# Designing a minibinder for shikimate kinase

The target is shikimate kinase from Enterobacterales.

Target sequence: MQDMNPIIIREDISRLYGICSNHNFICIEGHTGSGKTTLGTSLSEYLNAKLIDTDLFIKDDPHGSKSYVERIDEDRLSSEIKQRTQSVVLVGICLREVIELLKLSEEMFFIYIKIISTSSNRWMEEYNLDDFSNGKLNTKDIPKAHIDSYRYTLNYEPQSKANVIYERLENL

Starting binder sequence: MESRRERDERLLHKAVMLFRLYRKYGDGASDAEAIALILRWRRAEGATPEALERIRRVLRRLA

A model of the two together, with the target as the first chain:
Amino acid sequence: MQDMNPIIIREDISRLYGICSNHNFICIEGHTGSGKTTLGTSLSEYLNAKLIDTDLFIKDDPHGSKSYVERIDEDRLSSEIKQRTQSVVLVGICLREVIELLKLSEEMFFIYIKIISTSSNRWMEEYNLDDFSNGKLNTKDIPKAHIDSYRYTLNYEPQSKANVIYERLENL
Amino acid sequence: MESRRERDERLLHKAVMLFRLYRKYGDGASDAEAIALILRWRRAEGATPEALERIRRVLRRLA
């Protein structure tokens, strides 16, 4: 049913809560530092839902050779999602990739968080993402998980496929 | 054509988002090391001294 553009909610958390009340499996995505965990905590408390953060299910990678998704402890995370009697709020990066890894088929409601600069009214991550897509980003000094996040964003276009884009304003 | 103000805002946005990434996933780097690296990149991209000082101030506040 839903090939429609995302609903845009700027700062209005009460409206977000109202929309989310009708959904049992909510996924919150965004780049590192977007406030995913904070929003996930608030939303899970409001909905009396189970909060699961994929960052807590990452295995050690002493050689630094694995992608974010390859580091997911599949058994632990899958068990945590399946062992629930309530709604779930799942928070993470590369989240559609993680969902594919776990072969989850439940109907999911996706929220994508964008930090919007008040001075430019632009998505703050767009410039680094553009640089990455054009081969201009110096990836040597950038942690691998964030390179994975940029690759994921270009491949999956989560901001375009979300049910809601939740915009947080930031005055720097 | 990008104005000086637009360039400085772009460089600030890039710096802030990269700094947040380094704080989350940059094993072993201190905040000061991350800030110095990010400022070096912004200088190479044409940031004015005034823009660099603003970026440094913002990153220190976020640290």
């Amino acid at each position: 049913m839903q090939d429609m553009n995302p609903i845009i909610i700027r700062e209005d958390i009460s409206r977000l809560y109202g929309i989310c009340s009708n959904h049992n499996f909510i996924c919150i995505e965004g780049h590192t530092g977007s406030g995913k965990t904070t929003l996930g905590t608030s939303l899970s408390e409001y909905l009396n839902a189970k909060l699961i953060d994929t960052d807590l299910f990452i295995k050690d990678d002493p050689h630094g050779s694995k992608s974010y998704v390859e580091r997911i402890d599949e058994d632990r995370l899958s068990s945590e999602i399946k062992q629930r009697t309530q709604s779930v709020v799942l928070v993470g990066i590369c989240l559609r990739e993680v969902i594919e890894l776990l072969k989850l088929s439940e109907e999911m409601f996706f929220i994508y968080i964008k930090i919007i600069s008040t001075s430019s009214n632009r998505w703050m991550e767009e410039y680094n993402l553009d640089d990455f897509s054009n081969g201009k980003l110096n990836t040597k000094d950038i942690p691998k998980a964030h390179i994975d996040s940029y690759r994921y964003t270009l491949n999956y276009e989560p901001q375009s496929k979300a049910n809601v884009i939740y915009e947080r304003l930031e005055n720097l | 054509m990008e104005s000086r103000r637009e360039r400085d805002e772009r460089l600030l946005h890039k710096a802030v988002m990269l700094f947040r990434l380094y704080r989350k996933y940059g094993d072993g780097a201190s905040d000061a090391e991350a800030i110095a690296l990010i400022l070096r990149w912004r200088r190479a991209e044409g940031a004015t001294p005034e823009a660099l000082e603003r970026i440094r101030r913002v990153l220190r506040r976020l640290a």

All structures and outcomes here are computed, and none has been checked by experiment.

## R20K

How does a mutant with R20K, in the binder's first helix, compare with the starting design?

Result: The two come out level in the prediction, so R20 stays. Lysine keeps the contact with target G33 and the salt bridge to E170, and also touches I115. Either positive side chain seems to serve.

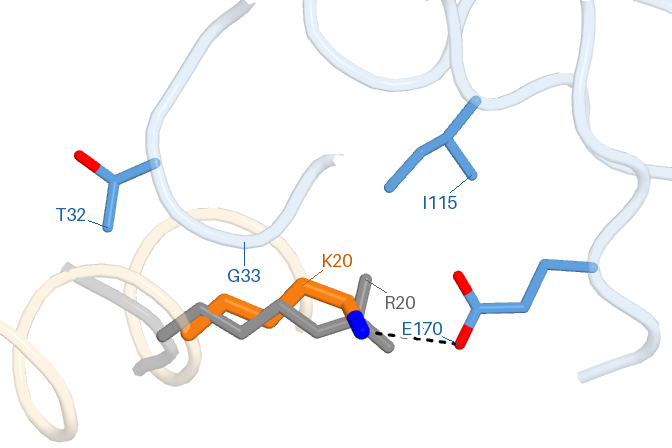
R20K near target G33, I115 and E170, with the old side chain gray, the new one orange and target residues blue. Throughout, dashed lines are the polar contacts of just the one model drawn; the discussion ignores those that don't recur across predictions.

## L12Y/H13I

What does L12Y/H13I do in the first helix?

Result: This mutant comes out behind in the prediction and cannot be placed reliably on the target. Binder L12 originally touches target L172, while H13 hydrogen-bonds to S117 and lies against M124 and Y127. Either edit could be responsible.

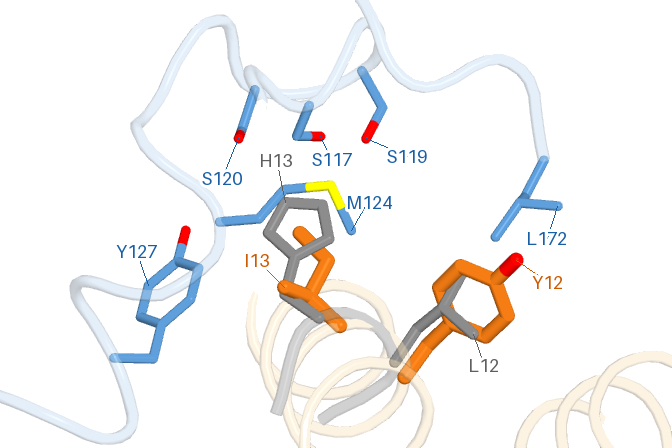
L12Y/H13I near target S117, M124, Y127 and L172.

## K14T/R54I/V58W

How does K14T in the first helix fare alongside R54I/V58W in the third?

Result: The mutant falls far behind, with no dependable modelled position. Binder K14 normally meets target Y127 and N128 and forms a salt bridge with D131, which threonine cannot make. R54 and V58 only graze target L172, though their edits may also matter.

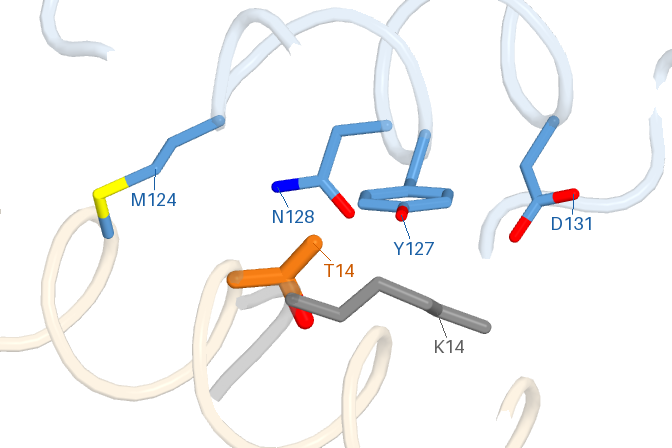
K14T near target Y127, N128 and D131.

## R10M

What follows from R10M, early in the first helix?

Result: The prediction is about unchanged, and R10 stays. Both side chains rest against target Y127, suggesting that this contact needs no charge.

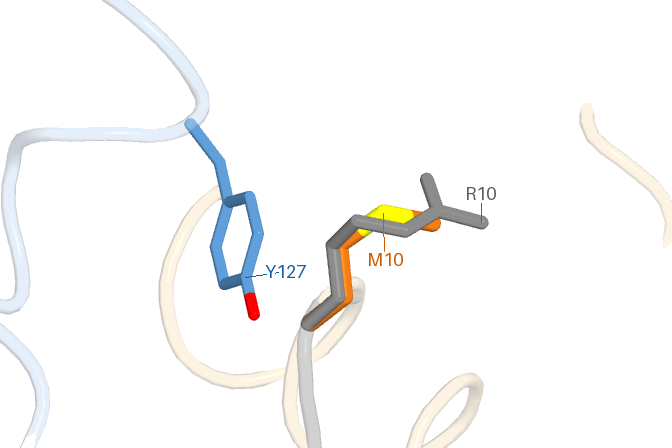
R10M beside target Y127.

## L12H

How does the binder respond to L12H?

Result: It comes out far behind, and its placement becomes uncertain. The more polar histidine is probably a poor substitute for leucine against the target's hydrophobic L172.

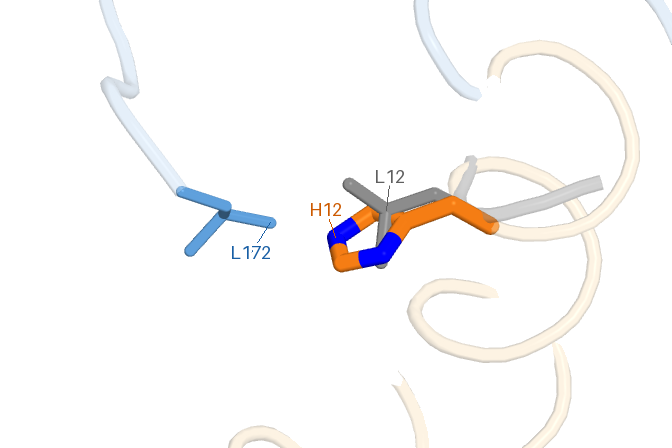
L12H beside target L172.

## L21S

What does L21S, later in the first helix, do?

Result: This mutant comes out far ahead in the prediction and becomes the running best. Leucine lies against target T32 and H146; serine stays against H146 and hydrogen-bonds to it. Binder Y25 also gains contact with target D55, so a smaller residue may let the helix settle better.

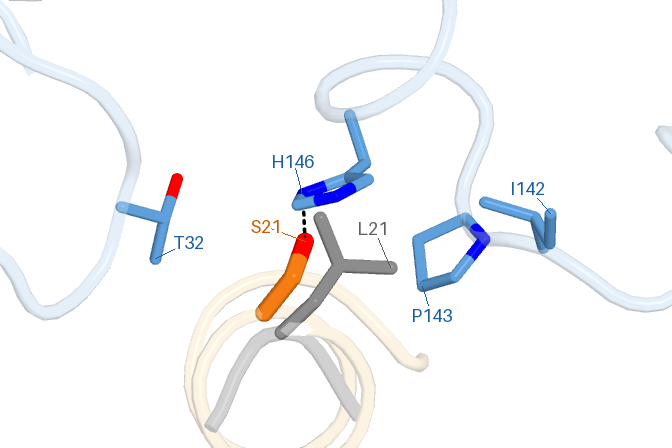
L21S near target T32 and H146.

## K24E

How does the charge reversal K24E, in the same helix, fare?

Result: It comes out behind the running best. Lysine touches target T32 and forms a salt bridge with D55, while glutamate offers only a hydrogen bond to the G33 backbone. Binder W41 also loses target D141. The missing charge pair is a plausible cost.

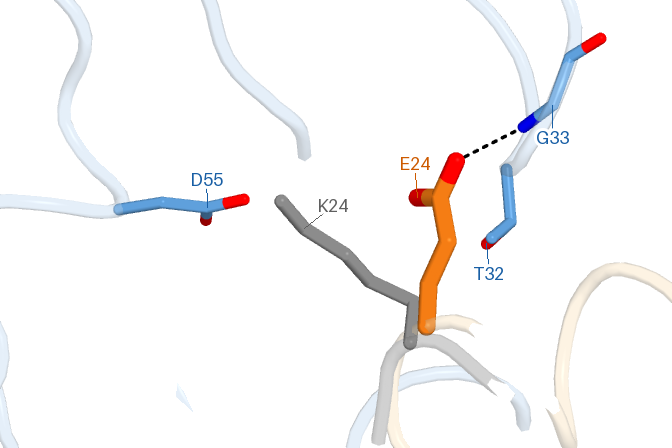
K24E near target T32, G33 and D55.

## Y22F/K24E

What happens with the pair Y22F/K24E?

Result: The prediction puts it ahead, and both edits carry forward. Without the hydroxyl, binder F22 touches target I142 as well as P143. Binder E24 again trades D55 for the G33 backbone, but now forms a salt bridge with K36. Since K24E alone falls behind, Y22F appears to make the difference, perhaps by suiting this nonpolar loop patch.

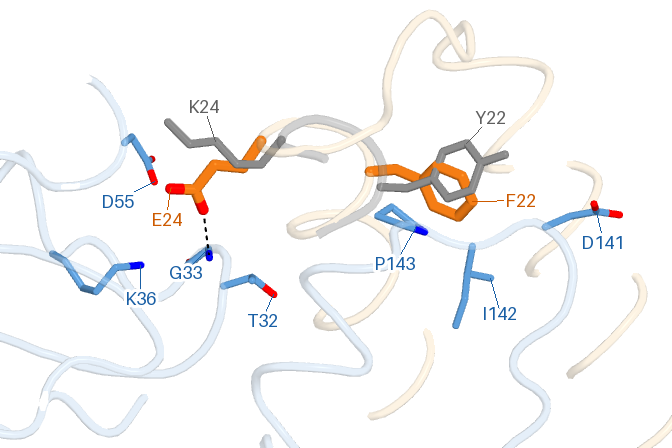
Y22F/K24E near target G33, K36, D55, I142 and P143.

## Y25G/L37F

How does Y25G in the first helix combine with L37F in the second?

Result: The mutant comes out far behind. Binder Y25 contacts target T32, I93 and A145 and hydrogen-bonds to D55; glycine keeps no lasting contact. F37 rests against target D141, which leucine only brushes. The missing tyrosine is the likelier cause, though neither edit is tried alone.

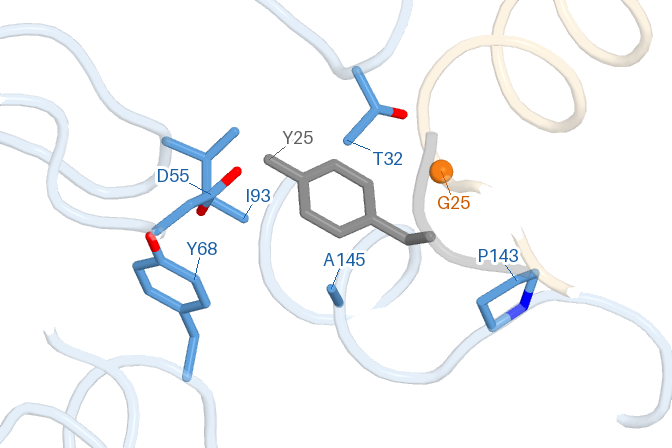
Y25G near target T32, D55, I93 and A145.

## H13L/L18I/A44E

What comes of H13L/L18I in the first helix with A44E in the second?

Result: This mutant pulls ahead in the prediction and is the new running best. Binder L13 gives up the hydrogen bond to target S117 but still touches S117, M124 and Y127, while E9 gains a bond to S117. I18 keeps target I142 and exchanges H146 for N128. Position 44 has no persistent target contact either way. No single edit can take the credit.

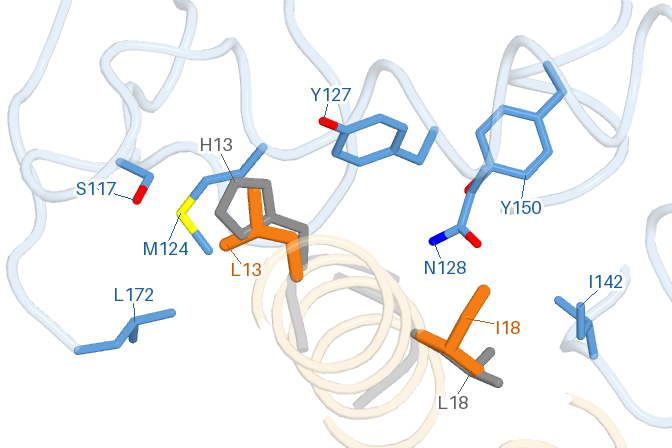
H13L/L18I near target S117, M124, Y127, N128 and I142.

## R10L

How does R10L compare with the running best?

Result: It lands far behind. Leucine touches target Y127 just as arginine does, so the contacts do not explain the drop.

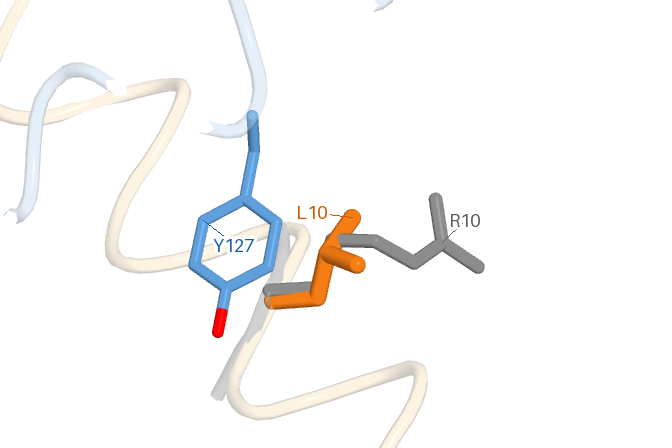
R10L beside target Y127.

## L13P/F22M

What does L13P/F22M do to the binder?

Result: The prediction places it far behind. Binder P13 keeps target M124 and Y127 but loses S117, while M22 retains P143. The hydrogen bonds from binder E9 to target S117 and S119, and from R61 to the L172 backbone, disappear. Proline may distort the helix, though F22M could contribute.

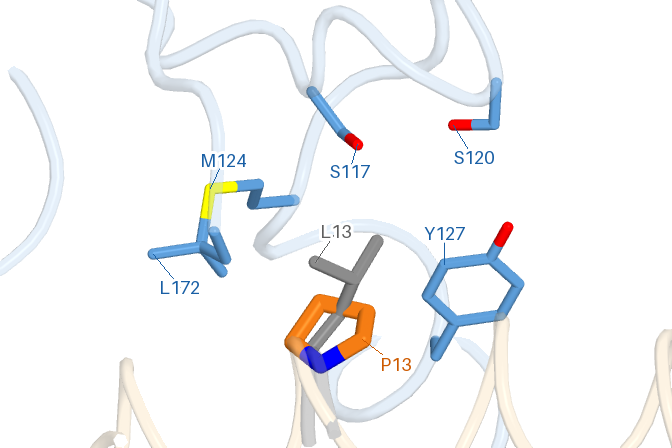
L13P near target S117, M124 and Y127.

## E9R

How does E9R, early in the first helix, fare?

Result: This mutant comes out behind. Glutamate hydrogen-bonds to target S117 and S119 and touches S120; arginine keeps only the S119 bond. Binder L12 and R61 also lose target L172. A carboxylate seems better suited to these serines.

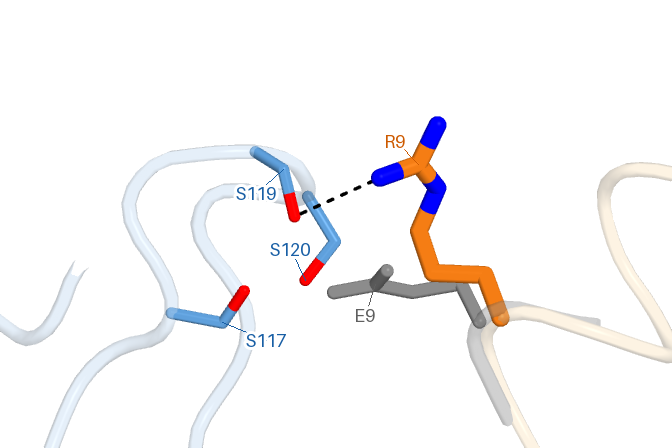
E9R near target S117, S119 and S120.

## K14Y/S21L/F22Y

What happens when K14Y joins the reversions S21L/F22Y?

Result: The mutant trails far behind in the prediction. Binder Y14 leaves target Y127, N128 and D131 for L137 and the N138 backbone. L21 adds contact with target T32 but cannot hydrogen-bond to H146, and Y22 loses P143. Any of the three edits could be costly.

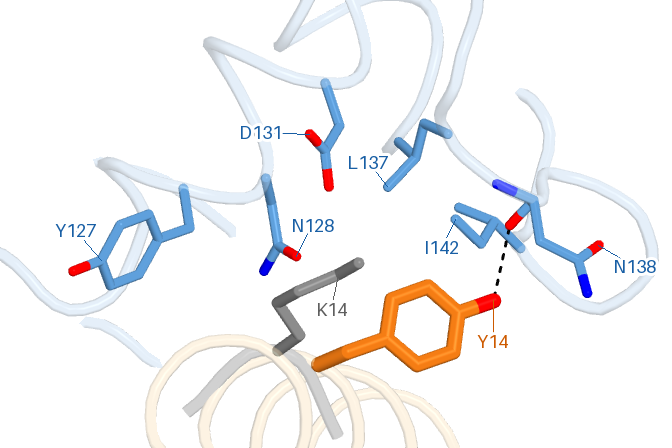
K14Y near target Y127, N128, D131, L137 and N138.

## V16R

What is the effect of V16R, midway along the first helix?

Result: It comes out far behind. Valine sits against target M124 and L172. Arginine keeps M124 but exchanges L172 for a salt bridge with E170 and a hydrogen bond to the N171 backbone, while binder E9 loses its bond to S117. This spot probably prefers a compact hydrophobic residue, despite the new polar contacts.

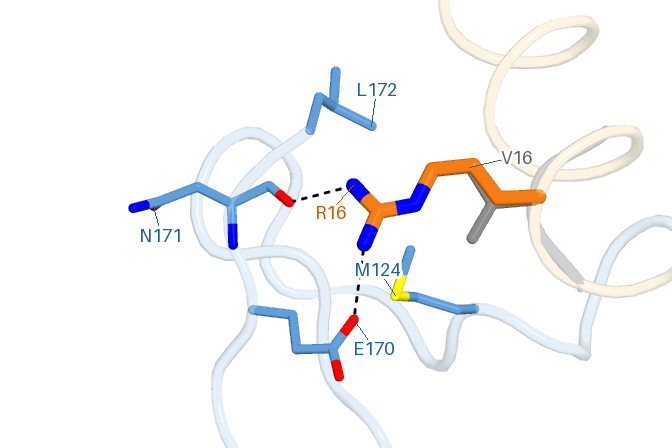
V16R near target M124, E170, N171 and L172.

## K14E/R20Q/Y25S

How does K14E/R20Q/Y25S fare?

Result: Far behind is where the prediction leaves it, without a trustworthy placement. The edits remove the binder's positive partners for target D131 and E170, along with the ring that meets T32, D55 and A145. Their separate costs are unknown.

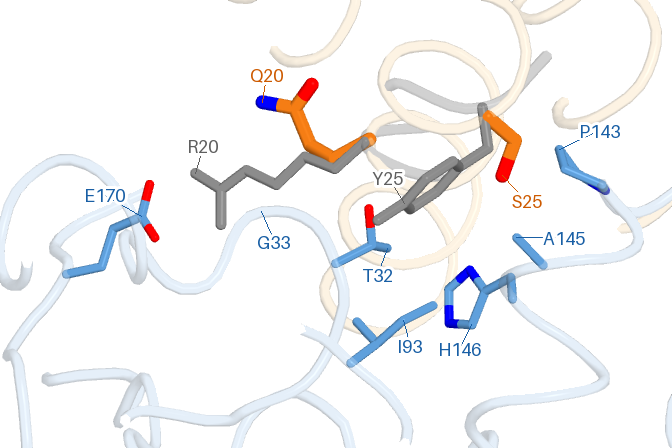
R20Q and Y25S near target T32, G33, A145 and E170, with the mutant laid onto the earlier design's pose.

## S21G

What does S21G do in the first helix?

Result: The mutant comes out ahead and becomes the running best. Serine touches target P143 and hydrogen-bonds to H146, whereas glycine only skims these and T32. Binder E24 regains its salt bridge with target K36. Together with L21S, this suggests that small size matters more here than the hydrogen bond.

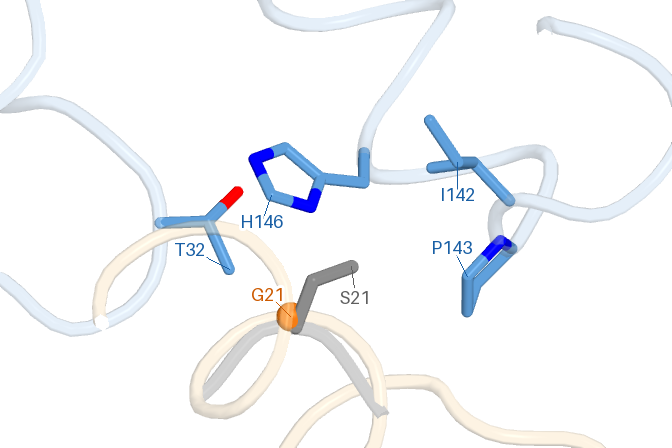
S21G near target T32, P143 and H146.

## K14Y/M17S

How does K14Y/M17S compare with the running best?

Result: It comes out far behind in the prediction. Binder Y14 keeps target N128 but swaps Y127 and D131 for L137 and the N138 backbone. M17 lies against target H31, M124 and E125, whereas S17 hydrogen-bonds to E125, H146 and Y150. Those bonds may not repay the lost packing and salt bridge, but neither edit is isolated.

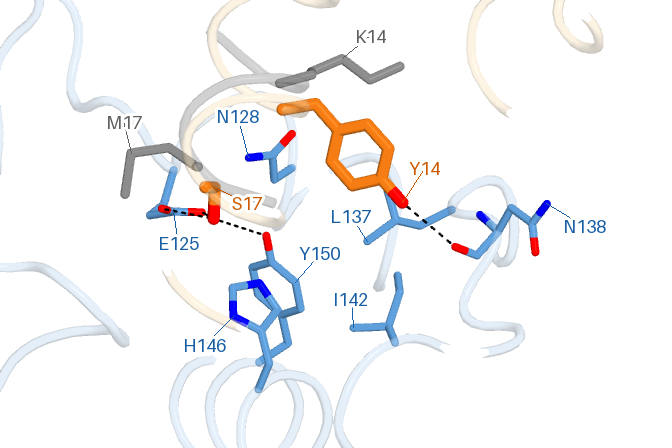
K14Y/M17S near target E125, N128, L137, N138, H146 and Y150.

## The final design

The best design overall carries H13L/L18I/L21G/Y22F/K24E/A44E. It comes out far ahead of the start, with a confidently predicted interface.

Final binder sequence: MESRRERDERLLLKAVMIFRGFREYGDGASDAEAIALILRWRREEGATPEALERIRRVLRRLA

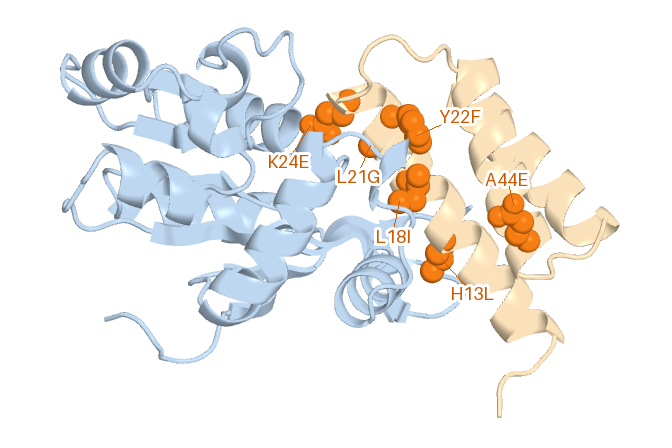
The final complex, with the target pale blue, the binder pale orange and side chains that differ from the start as orange spheres.

## What this target wants from a binder

The predictions favor an interface carried by the binder's first helix. Binder E9 supplies a carboxylate for target S117 and S119. Hydrophobic L12, L13, V16 and M17 cover the patch around target M124, Y127 and L172. Positive residues at binder positions 14 and 20 pair with target D131 and E170, although K14 is only ever changed alongside other edits.

Further along, the predictions favor a very small residue at binder position 21, phenylalanine at 22 against target P143, and tyrosine at 25 reaching target D55. Binder E24 can pair with target K36, but comes out ahead only with F22 present.

Edits to avoid, by these predictions, include histidine at binder position 12, arginine at 9 or 16, and leucine at 10, where methionine is tolerated in the starting design. Proline within the helix, bulk at 21 and removal of the Y25 ring also look unfavorable.